Reading an antibody interface on the SurA PpiC domain

A phenylalanine on a loop of the target stands out at this site, because both chains of the starting antibody Fv lean on it. The target is the PpiC domain of the chaperone SurA from Salmonella typhi. All structures and binding outcomes here come from computation, not measurement.

Target sequence: VTEVHARHILLKPSPIMNDQQARLKLEEIAADIKSGKTTFAAAAKEYSQDPGSANQGGDLGWATPDIFDPAFRDALTKLHKGQISAPVHSSFGWHLIELLD

Starting Fv: VH: QVQLVQSGAEVKKPGASVKVSCKASGYTSSGYIINWVRQAPGQGLEWMGWIRLSSGYTDYAQKVQGRVTMTADTSTSTAYMDLRSLRSDDTAVYYCARLPFILQPSDFTVWGQGTTVTVSS VL: DIVMTQTPLSLSVTPGQPASISCKSSQSLVLSNGKSLLYWYLQKPGQPPQLLIYEASNRASGVPDRFSGSGSGTDFTLKISRVEAEDVGIYYCMQNVELPFTFGQGTKVEIK

Modelled complex:
Amino acid sequence: VTEVHARHILLKPSPIMNDQQARLKLEEIAADIKSGKTTFAAAAKEYSQDPGSANQGGDLGWATPDIFDPAFRDALTKLHKGQISAPVHSSFGWHLIELLD
Amino acid sequence: QVQLVQSGAEVKKPGASVKVSCKASGYTSSGYIINWVRQAPGQGLEWMGWIRLSSGYTDYAQKVQGRVTMTADTSTSTAYMDLRSLRSDDTAVYYCARLPFILQPSDFTVWGQGTTVTVSS
Amino acid sequence: DIVMTQTPLSLSVTPGQPASISCKSSQSLVLSNGKSLLYWYLQKPGQPPQLLIYEASNRASGVPDRFSGSGSGTDFTLKISRVEAEDVGIYYCMQNVELPFTFGQGTKVEIK
């Protein structure tokens, strides 16, 4: 069983932000990270709605992918080191995922 | 099948500390979040806090902030809850649990058997 | 903190009869995509809680189909279509929308 080191940014759909808006916001955030306007860690602290990781730059620590929501796990296992995913829909909302190691 | 096995019952005097262990057995991952929930006699359930095993990151309920420390040993898949400055109203059954949460399957839940902590003078 | 209010707090039921438990939250638990982050647990005498219903309406593995959950927004209901002796215990609703996780006060179900 192989552990990976990952981080993520979560946006939860709500009455003021539906699924499409959450997904598009994450696409904007990903573009800003790739262009250097922000970092993943800074964006996680600003935008992520995961209280378990937002203040740590989205860091999830080392984990086997099995522990994660199936959609999150499937997206994570397809990433290369340093790659940021497209927006991923899980039971909790929409994620950007970065594989760190 | 995942199981959470907790340490045995404790009797303490006011002002003392207690440390309860929670060992995961069966298939486990160090990335799990372990929640601590307590239940005073005849009362409902009260969330105390949690720890992510892999990172050691914790978050505590405000009511116990400053008196509780949650730690983990990933090599043994064991979480610990250390509650200090015990008072009589800390008498409760203390549970460790995997609860539904962000990135954890919503239908997956596991509770330890509970640890009775009695605080009496 | 999201306050979870259950009614009734106690329910005495003749075997084979239906039972219904209400849980109201101080804030909406439903996401815009329709998912409700509301969970029902049963704590049988002398046992830790066990999951019955996740996301408001889905039965957990091994849970009999006489248990059903419904509701959205702030109002949720657990129904037992025909109460059996093994259903005795305290039922709790829980939310995991935000920290701290909070539970209802519990509803004790007994057999007459």

Antibody residues carry H: or L: for the heavy or light chain, and target residues have no prefix. Numbering is sequential along each chain. That phenylalanine is F92, contacted by H:I102, L:L31 and L:L37. Nearby, CDR-H3 puts H:L103 into a pocket lined by H8, L60, F68 and F72, while CDR-H2 meets the strand from L60 to W62. Each mutant is compared with the parent sequence, meaning the best design so far.

1. The interaction made by the H:L103F/H:Q104F/L:S32Y mutant is predicted to lose a great deal of strength against the parent sequence. Originally H:L103 fills the pocket, H:Q104 grazes I67 and F92, and L:S32 rests on P13. The mutant cannot be placed reliably on the target, so there are no new contacts to explain the loss. All three mutations are dropped.

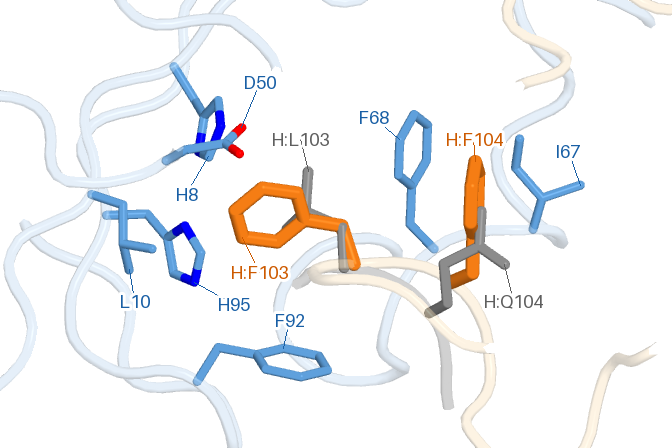
H:L103F/H:Q104F, with old side chains in gray, new ones in orange and target residues, including H8, I67, F68 and F92, in blue. Dashes in these pictures mark polar contacts in a single prediction; the text counts only contacts that most of the models share.

2. For H:P105K/L:N33E/L:V97D, predicted binding improves relative to the parent sequence. H:P105 only brushes I67, whereas lysine hydrogen bonds to the backbones of D66 and I67, despite the like charge of R73 nearby. Replacing proline frees a backbone NH, which may enable the main-chain pairing with I67. L:D97 keeps valine's backbone bond to K12 and adds a salt bridge, while L:E33 just reaches H89. The credit cannot be divided, and all three carry forward.

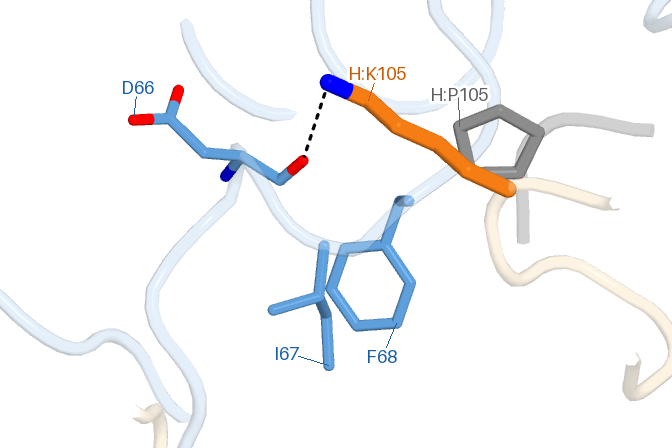
H:P105K beside target residues D66, I67 and F68.

3. Per the model, H:S55N/H:Y57G probably enhances recognition of the target. H:S55 has no lasting contact, but the longer asparagine hydrogen bonds to D59 and lies against G61. Glycine gives up the tyrosine's packing on Q56 and D59, while the neighboring H:T58 backbone gains a bond to Q56. Removing the ring may let CDR-H2 settle into a better polar fit. Both mutations join the parent sequence.

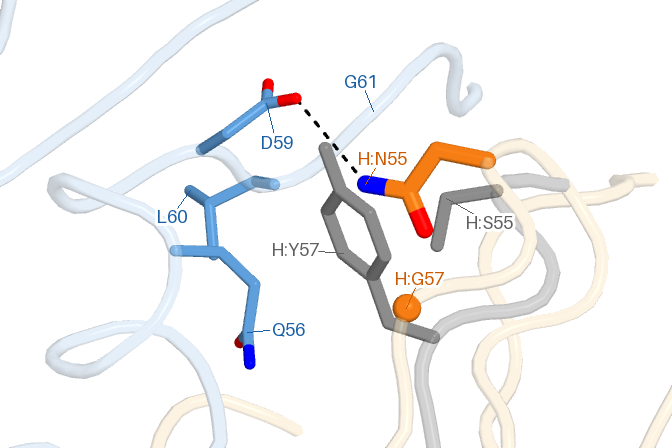
H:S55N/H:Y57G with target residues Q56, D59, L60 and G61.

4. The modelled interaction of the H:Q104Y mutant gains strength over the parent sequence. Glutamine merely skims I67 and F92, whereas tyrosine packs against I67 and F68, and a broad ring plausibly covers this hydrophobic patch better than an amide. Elsewhere, H:R52 gains a bond to the D59 backbone and H:F101 meets P51. As the only mutation, H:Q104Y earns the credit and is kept.

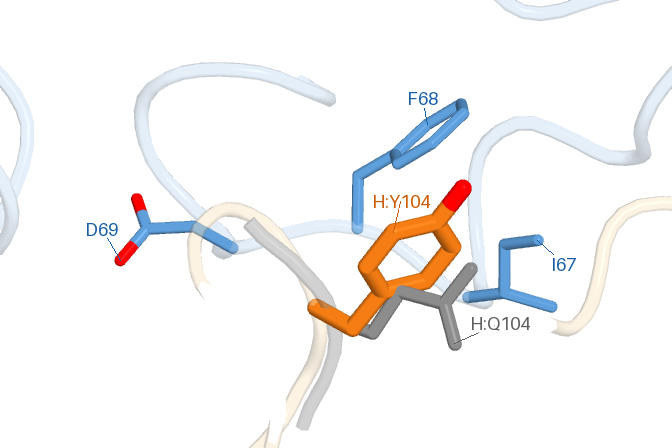
H:Q104Y next to target residues I67, F68 and D69.

5. With H:L103I/L:D97L, predicted binding stays about level with the parent sequence. Isoleucine reproduces leucine's pocket contacts and its main-chain bond with D69, suggesting that either branching pattern fits. L:L97 retains the backbone bond to K12 and trades the salt bridge for packing, so that charge pair looks replaceable here. Neither mutation is adopted.

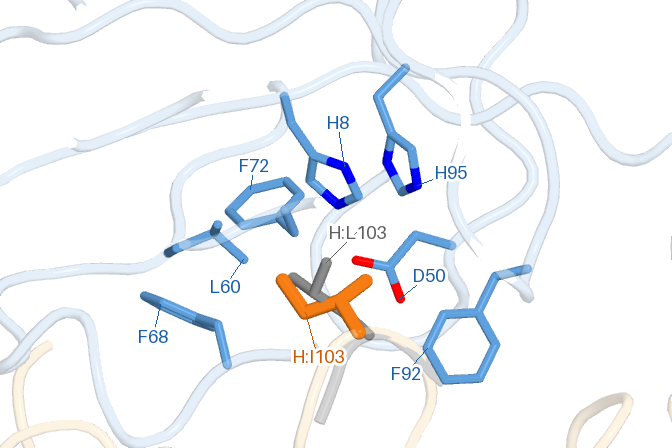
H:L103I among target residues H8, L60, F68 and F72.

6. According to the model, H:L103E/L:L31Y/L:L37I probably impairs recognition severely. Glutamate still lies against L60, F68 and F72, but loses H8 and brings a negative charge close to D50. Burying a carboxylate near another acid is a likely cost. The light chain also changes: L:Y31 loses leucine's hold on F92, while L:I37 packs against S91 and F92. The parent sequence stands.

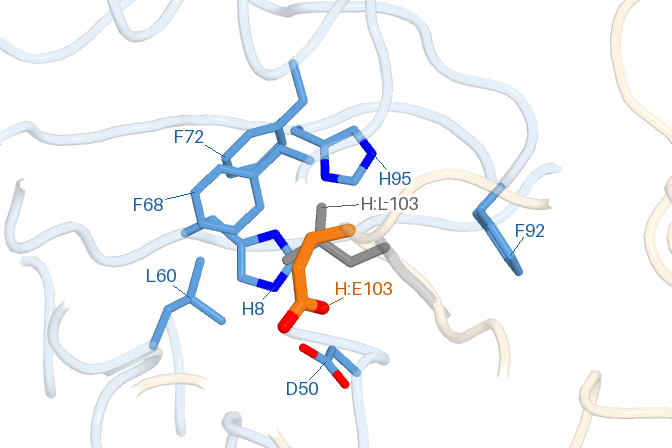
H:L103E with target residues D50, L60, F68 and F72.

7. The interaction made by the H:R52H/H:Y104L/L:K35L mutant is computed to be far weaker than that of the parent sequence. Arginine hydrogen bonds to the backbones of G52, D59 and L60, while the shorter histidine reaches only G52. H:L104 still covers I67 and F68, and L:L35 keeps its packing but loses the hydrogen bond to S91. Lost polar contacts are a reasonable suspect, and the set is discarded.

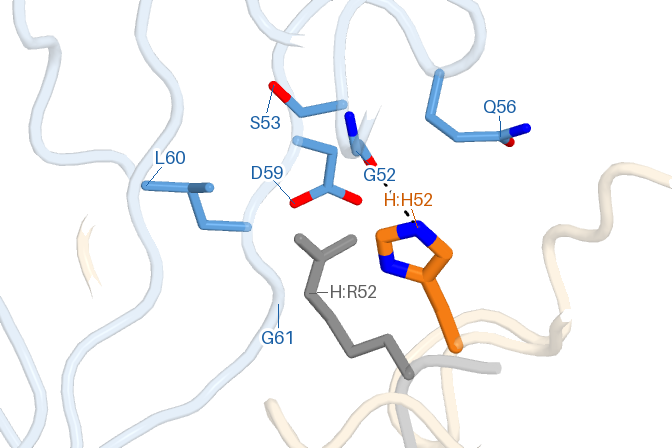
H:R52H near target residues G52, D59 and L60.

8. For H:I102F/H:L103G/H:Y104Q, predicted binding deteriorates relative to the parent sequence. Glycine preserves the main-chain bond with D69 but has no side chain for the pocket, and returning to H:Q104 gives up F68. H:F102 adds D50 to the existing P51 and F92 contacts, apparently too little compensation. None is kept.

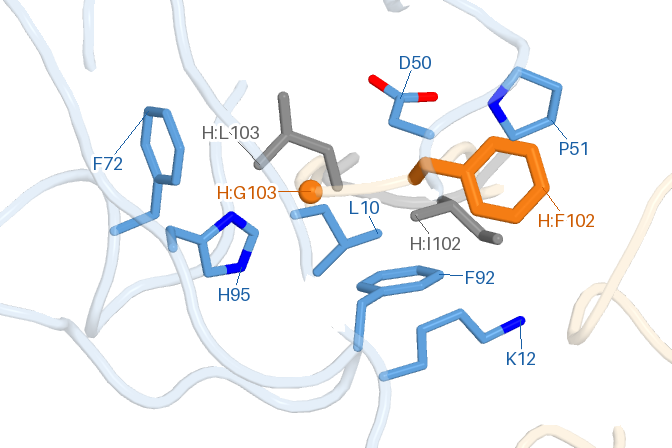
H:I102F/H:L103G with target residues D50, P51, F72 and F92.

9. Per the model, H:Y32W/H:S54Y probably weakens recognition by a wide margin. H:Y32 rests on I67, but tryptophan finds no stable partner. H:S54 hydrogen bonds to the W62 backbone, whereas tyrosine bonds to D59 and packs on G61, which H:N55 no longer covers. The ring may be displacing its neighbor, though either mutation could be responsible. Both are dropped.

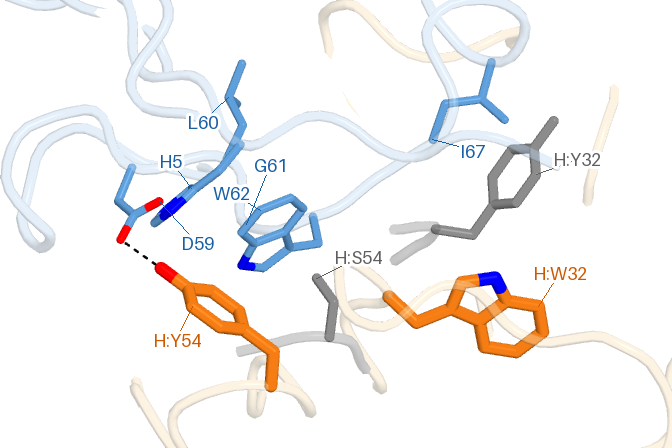
H:Y32W/H:S54Y alongside target residues D59, G61, W62 and I67.

10. The modelled interaction of the H:L103F/L:S32I mutant loses strength against the parent sequence. Phenylalanine keeps leucine's contacts and also reaches D50, F92 and H95, while L:I32 extends from P13 to S14 and P15. However, the hydrogen bonds from H:R52 to D59 and from L:K35 to S91 disappear. The extra bulk may shift the Fv off its polar contacts, and the pair is set aside.

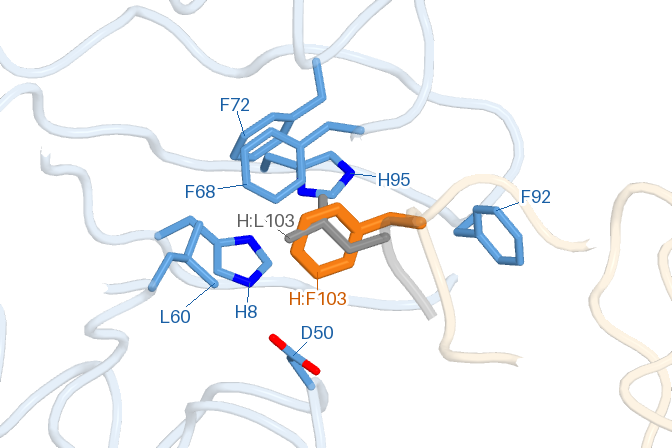
H:L103F amid target residues H8, L60, F68, F72 and H95.

11. With H:S54M/L:S32W, expected binding falls below that of the parent sequence. Tryptophan spreads well beyond P13, onto residues including K12, D19 and W94. Methionine touches W62 but cannot replace serine's hydrogen bond, and H:R52 lets go of the D59 and L60 backbones. A wider light-chain footprint seemingly fails to offset the disturbance in CDR-H2. Neither mutation carries forward.

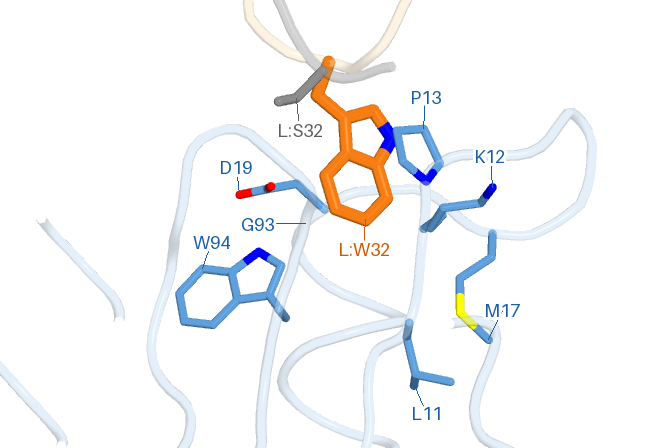
L:S32W with target residues K12, P13, D19 and W94.

12. The model indicates that H:W50T/H:R52S/H:I102M probably impairs recognition greatly. Threonine loses tryptophan's packing on G52, and serine replaces arginine's backbone bonds with glancing contacts at Q56 and D59. Methionine keeps P51 and F92 and adds K12 and D50, so the stripped-down CDR-H2 is the likelier cause. The parent sequence is retained.

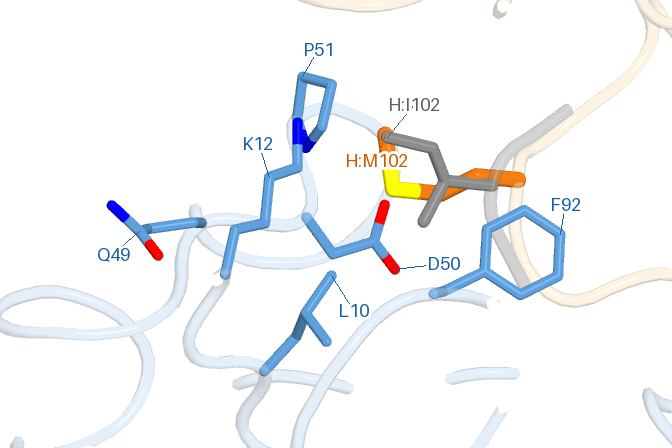
H:I102M beside target residues K12, D50, P51 and F92.

13. The interaction made by the H:S54I mutant is predicted to lose a great deal of strength against the parent sequence. Isoleucine forfeits the W62 backbone bond and hardly reaches G61. H:R52 also loses its bonds to D59 and L60, and H:Y32 leaves I67. This mutation acts alone, which suggests that a branched, nonpolar side chain fits poorly against the strand's polar backbone. Serine stays.

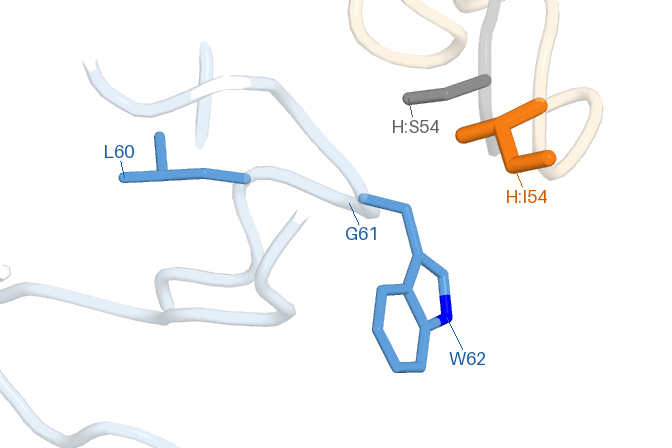
H:S54I next to target residues L60, G61 and W62.

14. For H:W50V/H:N55H, computed binding persists roughly unchanged relative to the parent sequence. Valine gives up the G52 contact, so the tryptophan appears dispensable here. Histidine leaves G61, packs on Q56 and D59, and bonds to the D59 backbone. H:R52 loses D59 and L60 but picks up Q56 and the P51 backbone, which may compensate. The pair is not adopted.

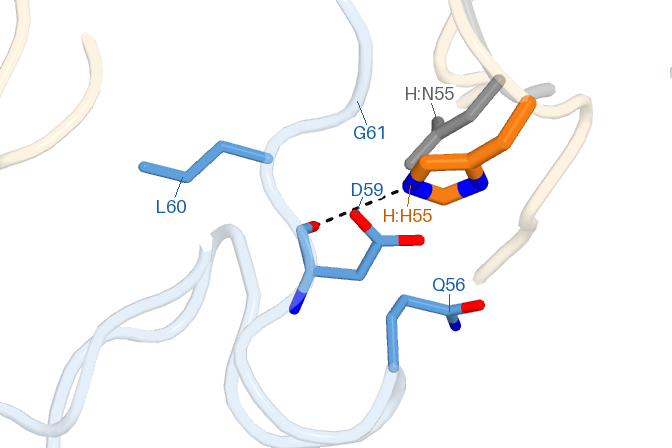
H:N55H with target residues Q56, D59, L60 and G61.

15. Per the model, H:S54R probably leaves recognition of the target about intact. The W62 backbone bond is lost, but arginine forms a salt bridge with E3. Size alone therefore cannot explain the other results at this position, and a flexible side chain that finds a new polar partner seems acceptable. With no clear gain, serine remains.

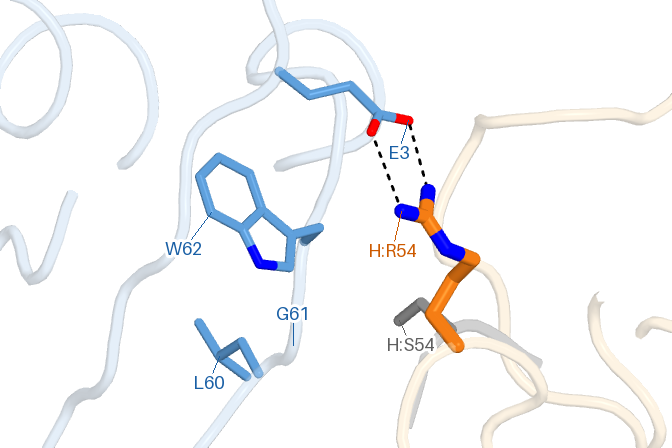
H:S54R near target residues E3, G61 and W62.

16. The modelled interaction of the H:R52N/H:Y104F/L:D97Q mutant weakens sharply against the parent sequence. Asparagine, like histidine earlier, retains only the G52 bond. Phenylalanine keeps the packing on I67 and F68, and L:Q97 keeps the backbone bond to K12 without the salt bridge. Since mutant 5 tolerates losing that bridge, suspicion falls mainly on the missing arginine, though the tyrosine hydroxyl could also matter. All three are dropped.

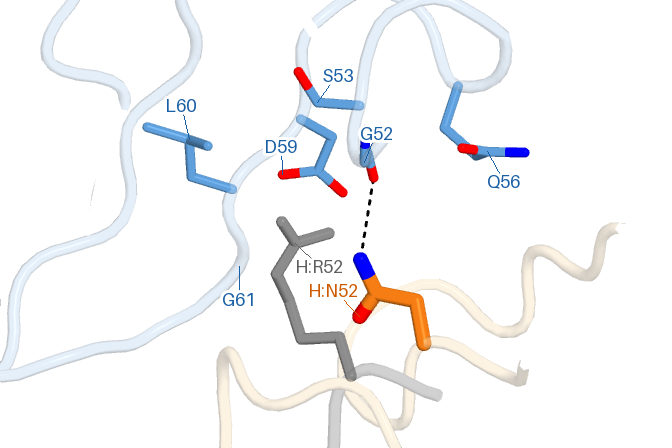
H:R52N alongside target residues G52, Q56, D59 and L60.

17. With H:Y104K/L:L31E/L:D97S, predicted binding deteriorates drastically relative to the parent sequence. Charges replace side chains that cover I67, F68 and F92, and the acidic partner of K12 is removed. That chemistry looks unfavorable, but the model gives no dependable placement from which to confirm a cause. The parent sequence is kept.

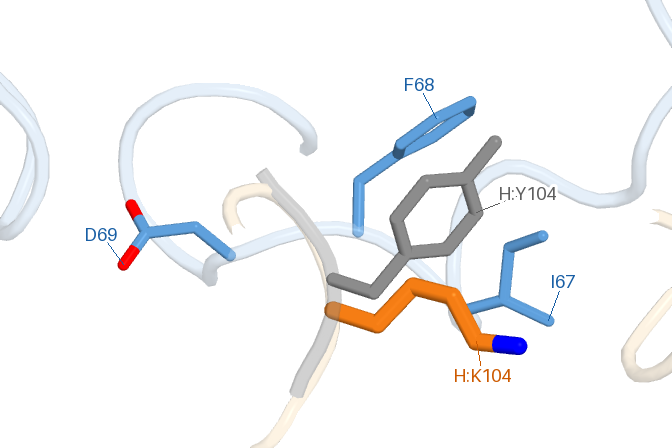
H:Y104K with target residues I67, F68 and D69.

The best design overall is mutant 4, which carries H:S55N/H:Y57G/H:Q104Y/H:P105K/L:N33E/L:V97D. It is predicted to bind far better than the starting Fv, and its interface is modelled with confidence.

Final Fv: VH: QVQLVQSGAEVKKPGASVKVSCKASGYTSSGYIINWVRQAPGQGLEWMGWIRLSNGGTDYAQKVQGRVTMTADTSTSTAYMDLRSLRSDDTAVYYCARLPFILYKSDFTVWGQGTTVTVSS VL: DIVMTQTPLSLSVTPGQPASISCKSSQSLVLSEGKSLLYWYLQKPGQPPQLLIYEASNRASGVPDRFSGSGSGTDFTLKISRVEAEDVGIYYCMQNDELPFTFGQGTKVEIK

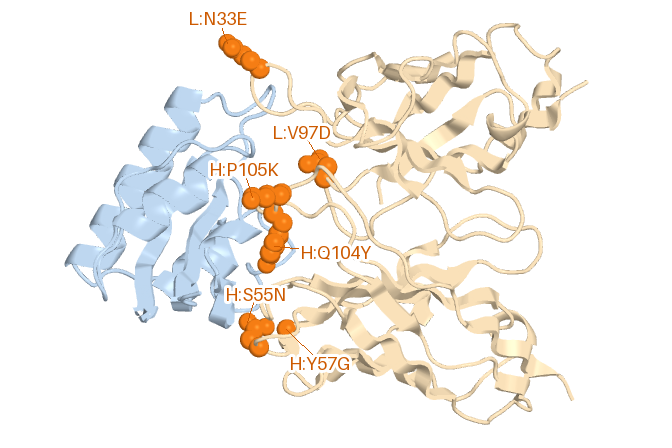
The whole final complex, with the target pale blue, the binder pale orange and side chains that differ from the start as orange spheres.

For this target, the predictions favor a hydrophobic CDR-H3 flanked by hydrogen bonds to the target's backbone. The pocket suits leucine or isoleucine at H:103, while mutants with glycine, glutamate or phenylalanine there all fare worse, always alongside other mutations. Tyrosine at H:104, covering I67 and F68, is the one gain traced to a single mutation. H:I102 and L:L31 supply nonpolar cover for F92, and H:K105 pairs with the I67 main chain.

In CDR-H2, the predictions favor arginine's long reach at H:52, since every mutant replacing it does far worse, though none isolates it. They also favor serine or arginine at H:54, and a hydrogen-bonding asparagine or histidine at H:55 together with glycine at H:57. At L:97, either aspartate or leucine can engage K12. The things to avoid are nonpolar bulk at H:54, new charges on the hydrophobic patches, and large side chains that widen the footprint at the expense of existing hydrogen bonds.